The binder covers an acidic face of the glycine cleavage system H protein from Actinomycetes, where strands and nearby loops set a small hydrophobic patch among aspartates and glutamates. It is a nanobody (VHH) that meets this surface with all three CDRs and part of its framework. Every structure and change in binding described here is computed, and none is measured.

Target sequence: MIPEELRYTDEHAWVATKTDVLVRVGVTEYAQQQYGEVAAVRLPEVGDRVEVGAAVGEVDADDTADLYAPVSGEVVAVNDAVAEQADLLNSDPYGEGWLYEVEVDDPDALEALLDADAYQSITAA

Starting nanobody: QVQLQESGGGLVQPGGSLRLSCAASGRTENIASMSWFRQAPGKEREFVATAFWSSGSTFYADSVQGRFTVSRDNAKNTVYLQMNSLKPEDTAVYYCAILIIVSRTTVEHYWGQGTQVTVSS

This is the structural model for those sequences.
Amino acid sequence: MIPEELRYTDEHAWVATKTDVLVRVGVTEYAQQQYGEVAAVRLPEVGDRVEVGAAVGEVDADDTADLYAPVSGEVVAVNDAVAEQADLLNSDPYGEGWLYEVEVDDPDALEALLDADAYQSITAA
Amino acid sequence: QVQLQESGGGLVQPGGSLRLSCAASGRTENIASMSWFRQAPGKEREFVATAFWSSGSTFYADSVQGRFTVSRDNAKNTVYLQMNSLKPEDTAVYYCAILIIVSRTTVEHYWGQGTQVTVSS
């Protein structure tokens, strides 16, 4: 499932616009399937700066995988529920399995993200 | 719970300057940022500038880079926009916005009512 209203990266992050400058970030269902059952998630902290393409967290599943930031900005919220119970990411990656929220440095950077059709193309190969 | 009051708008000739202010009152204990947006007639609202509250870092839309300066006064919970070298395309209603961190999981976003800037000969 690839929600039409979200934007995506080729590193399998999804991005939901909450306001003009605020985005919510998670991992796609495809990524969760590639990881296998996620046992733990390490998230950034509120106040951290993140840079697009840099590793900002990890998931522990069959192996450890890095989480890469889809945009540059400041982390303004984190999902404590998924840090306490990683099963939310396994069962509901687009909903309760969200990971963190970022205030973006430049909202125009969102235009560079993949739409659902483009993301489907990279996962269908 | 948060009120924003913009001021400083008006009519100015091309090449002129204006300084906008926006003061925040109410529940303002943990400001993440204050920002400026603008909306011209018939256009979508667009980002102008942001001042991040803790670091003091500033970011600008390309269309205003080098002409506008955003600054903050943390003691007064106030953000300013100094607009220099104004052009007719800067004509818009300018809105102040604030992002408040309420908890580790929750942020709130508030908007002002806007102030008109008109650049016309």

Numbering is sequential along each chain and follows no antibody scheme.

The first design, S103→V/V107→M, alters CDR3, where S103 grazes target V76 and V107 rests against target L22 and V76. It ranks far lower than the start and yields no reliable pose. Methionine may be too long for the site, but the two mutations cannot be judged separately.

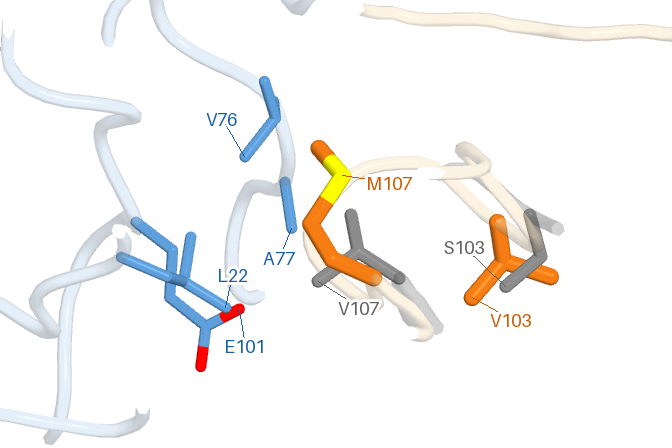
S103→V/V107→M overlaid on the earlier pose, with old side chains in gray, new ones in orange and target L22, V76, A77 and E101 in blue. The close-ups each come from a single predicted structure, whose polar contacts are dashed; some don't hold up in repeat predictions, and the text doesn't count them.

V107→A, alone on the starting sequence, shortens the side chain that meets target L22 and V76. Predicted binding is greatly reduced. The complex cannot be modelled with confidence, which suggests that this background depends on the valine's packing.

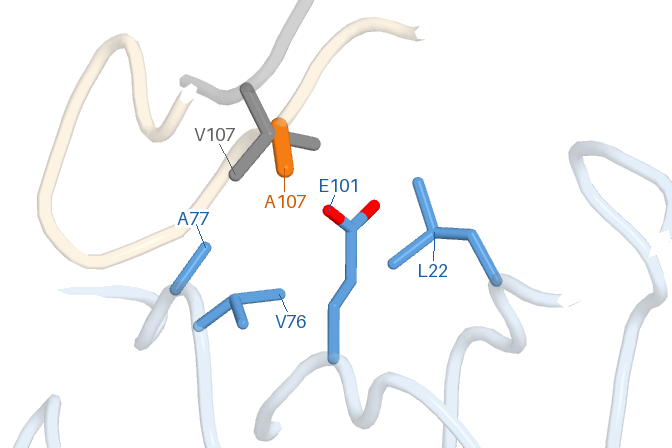
V107→A overlaid on the earlier pose, beside target L22, V76, A77 and E101.

H109→L replaces a CDR3 histidine that lies against target T19 and hydrogen-bonds to it. The mutation is predicted to be beneficial, and this design becomes the current lead. Leucine gives up the hydrogen bond but keeps the packing, so nonpolar contact may be worth more here.

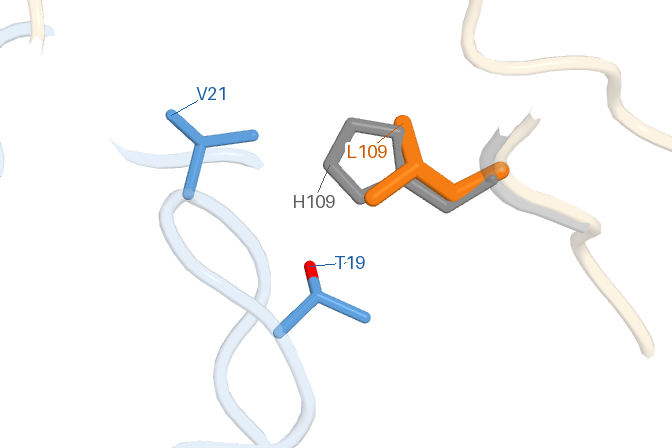
H109→L with target T19 and V21.

In CDR1 of the current lead, S33→D changes a serine that hydrogen-bonds to target E103. The design underperforms badly in silico, with no dependable pose. A likely cause is that a hydrogen-bond donor gives way to a negative charge facing another carboxylate.

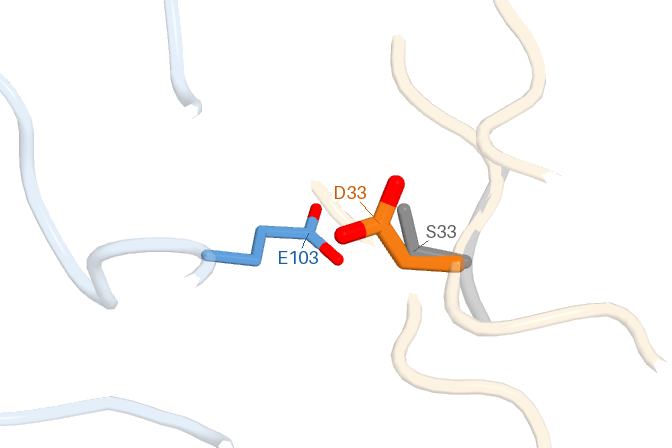
S33→D overlaid on the earlier pose, beside target E103.

S35→T adds a methyl group to a CDR1 residue that only brushes target E103. Predicted binding is essentially unchanged, and serine stays. Threonine makes glancing contact with target V21 and E103, apparently too little to matter.

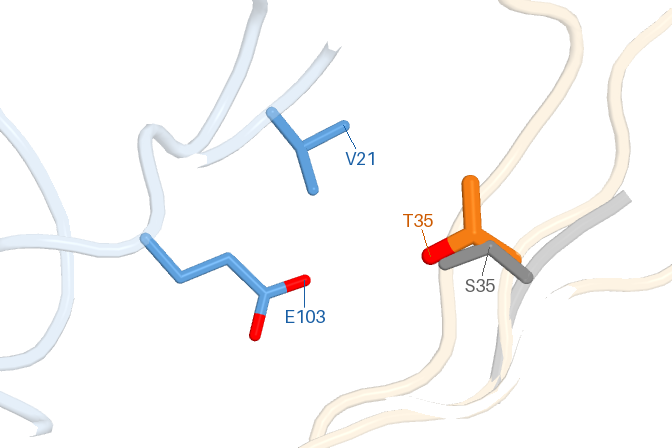
S35→T with target V21 and E103.

V107→A is now made alongside L109, again trimming the valine that sits on target L22 and V76. The design ranks higher and becomes the current lead. Alanine keeps the contact with V76 but not L22, and binder T105 eases off target D80. In exchange, binder L99 and L109 gain packing against target V21, and binder F47 against target D106. The smaller residue may let the nanobody settle differently. Only H109→L separates this design from the earlier alanine variant, so the predicted effect at position 107 depends on its neighbour.

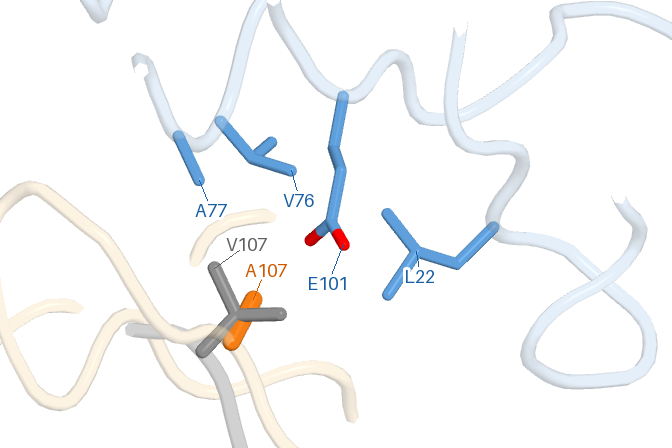
V107→A with target L22, V76, A77 and E101.

T105→H puts a ring on a CDR3 residue that skims target A77, V78, D80, W98 and E101. It is predicted to be strongly deleterious. Histidine keeps all those light contacts except E101, so the contacts do little to explain the drop.

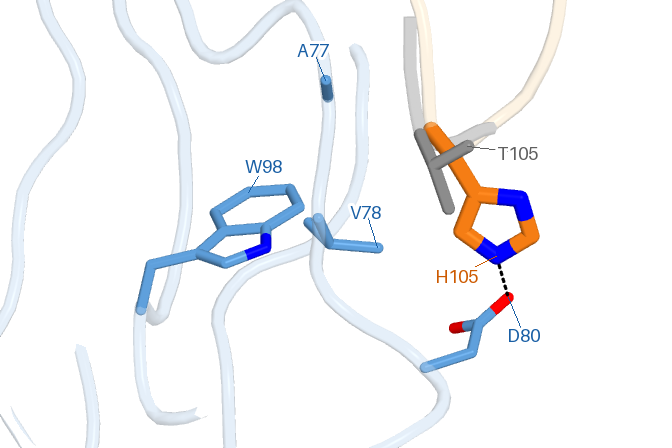
T105→H with target A77, V78, D80 and W98.

In CDR2, F52→E swaps out a ring lying across target E74, E103 and D105. This design is predicted to bind far worse than the current lead. The glutamate forms a salt bridge with target R49 but sits close to all three acids, and their repulsion probably outweighs it. Binder F47 also loses its packing with target D106, as does binder L99 with target V21 and V76.

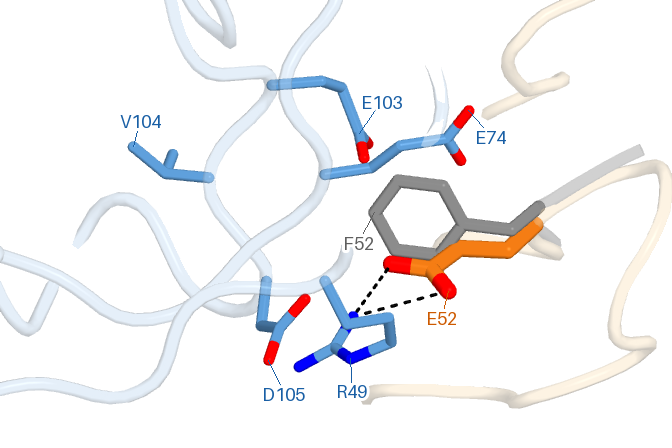
F52→E with target R49, E74, E103, V104 and D105.

A32→K/T106→L enlarges two lightly engaged residues: A32 in CDR1 is at the edge of target V76 and E103, and T106 in CDR3 just reaches target A77. The pair ranks far lower, and its placement on the target is uncertain. Although lysine seems suited to an acidic surface, either larger side chain may lack room.

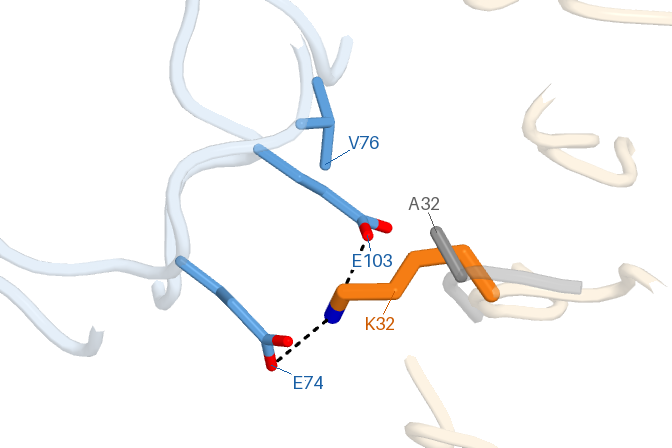
A32→K with target E74, V76 and E103.

A32→N/F52→Y changes the same alanine, near target V76 and E103, together with the ring that covers target E74, E103 and D105. Predicted binding is improved, and both mutations enter the current lead. N32 packs against V76 and hydrogen-bonds to E103. Y52 retains the ring's contacts and adds hydrogen bonds to D105 and the backbone of E103, although binder L99 loses its packing with target V21. Neutral donors plausibly suit these acids, but neither mutation can take the credit alone.

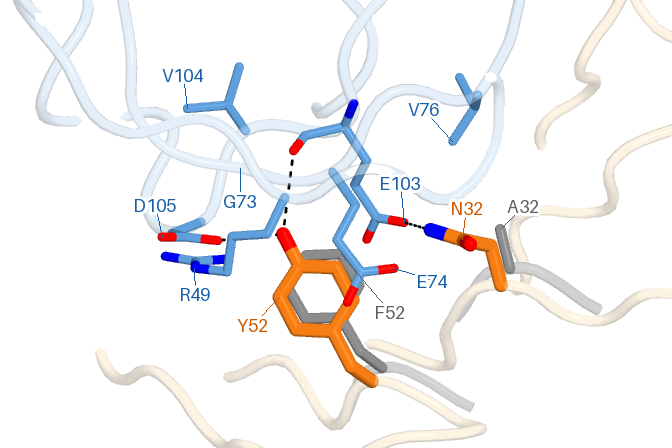
A32→N/F52→Y with target R49, G73, E74, V76, E103, V104 and D105.

S35→N/A107→I adds bulk to the serine bordering target E103 and the alanine resting on target V76. In silico, it underperforms the current lead by a wide margin. N35 remains peripheral, while I107 reaches both L22 and V76 on the target. However, binder N32 and L99 lose their packing with V76, and binder I101 with target V46. Isoleucine may prop the surfaces apart, though the asparagine could also contribute.

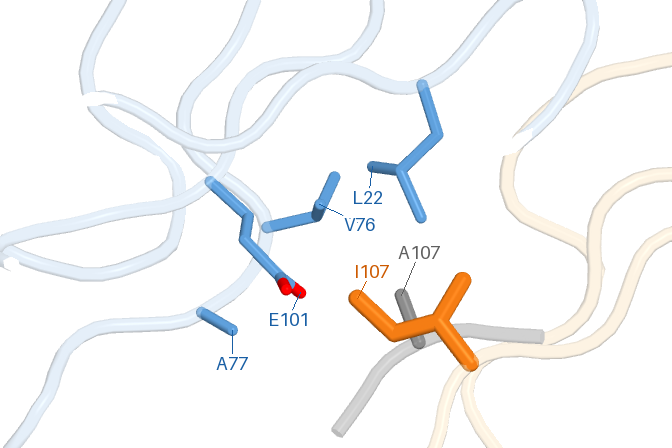
A107→I with target L22, V76, A77 and E101.

N32→W/R104→D replaces the asparagine on target V76 and E103, along with a CDR3 arginine that forms salt bridges to target E45 and D80 and a backbone-to-backbone hydrogen bond with target V78. Predicted binding is sharply reduced, and no trustworthy pose emerges. Reversing the charge probably turns attraction into repulsion, and tryptophan may crowd CDR1, but the effects are not separated.

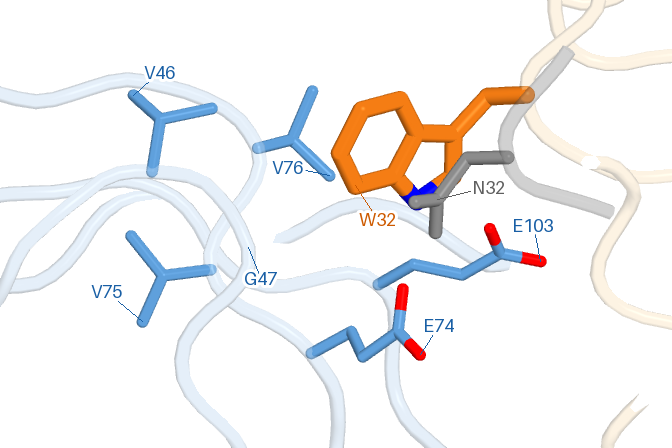
N32→W with target V46, G47, E74, V75, V76 and E103.

Y52→H shrinks the ring that spans target E74, E103 and D105 and hydrogen-bonds to the latter two. The design ranks lower. Histidine packs against E74 and hydrogen-bonds to it but loses the other interactions, and binder N32 slips off target V76. The smaller ring seems unable to span the cluster.

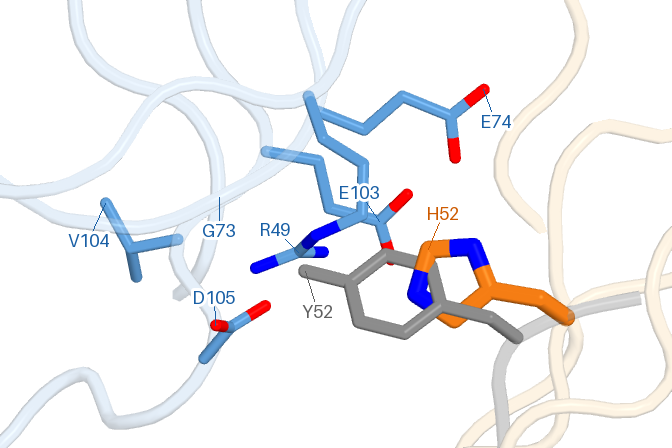
Y52→H with target R49, G73, E74, E103, V104 and D105.

L99→K introduces a charge at a CDR3 leucine nestled against target V76 and E103. The mutation is predicted to be highly deleterious, leaving no convincing model of the complex. Burying an amine beside the hydrophobic patch probably costs more than pairing with E103 could return.

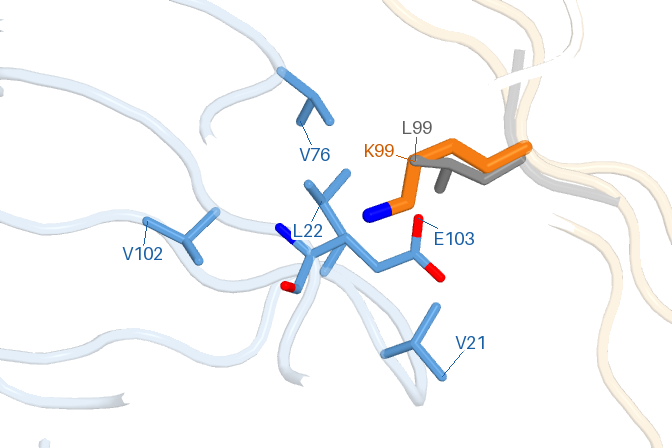
L99→K overlaid on the earlier pose, beside target V21, L22, V76, V102 and E103.

F59→A removes a CDR2 ring that leans on target D105. The design is predicted to bind worse. Alanine still contacts D105, but presumably buries less surface.

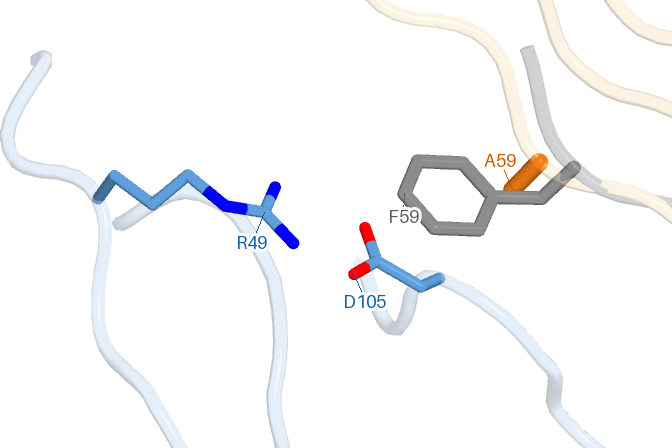
F59→A with target R49 and D105.

The best design overall carries A32→N/F52→Y/V107→A/H109→L. It is predicted to bind far better than the start, and its interface is modelled with confidence.

Final nanobody: QVQLQESGGGLVQPGGSLRLSCAASGRTENINSMSWFRQAPGKEREFVATAYWSSGSTFYADSVQGRFTVSRDNAKNTVYLQMNSLKPEDTAVYYCAILIIVSRTTAELYWGQGTQVTVSS

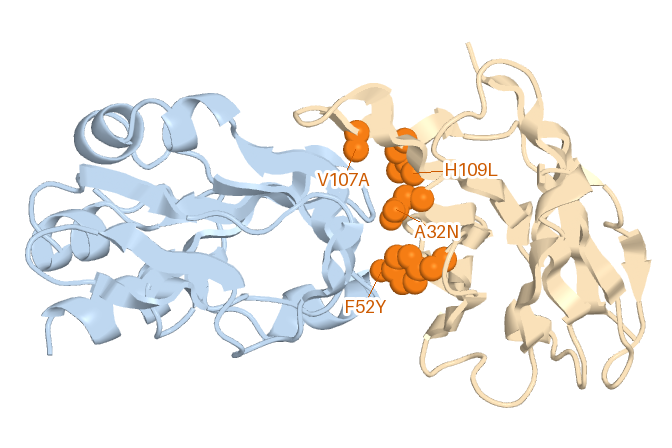
The final complex, with the target in pale blue, the binder in pale orange and the side chains that differ from the start as orange spheres.

The predictions favor a binder that lays nonpolar side chains over the target's hydrophobic patch: L99, I101 and A107 against target V76, and L109 against target T19 and V21. Alanine at 107 is favored with leucine at 109, but not with histidine. Around target E74, E103 and D105, they favor neutral donors and broad rings, supplied by binder S33, F59 and the jointly introduced N32 and Y52. Binder R104 offers a positive charge to target E45 and D80. Framework F37, R45 and W111 surround target D20, and framework F47 covers target D106 and P107, though none of these framework positions is varied.

The predictions argue against acids at binder positions 33 and 52, and probably 104, as well as lysine at 99, histidine at 105 and smaller side chains at 52 or 59. Bulky residues at 32 and 107 also look risky, although that evidence comes only from paired mutations.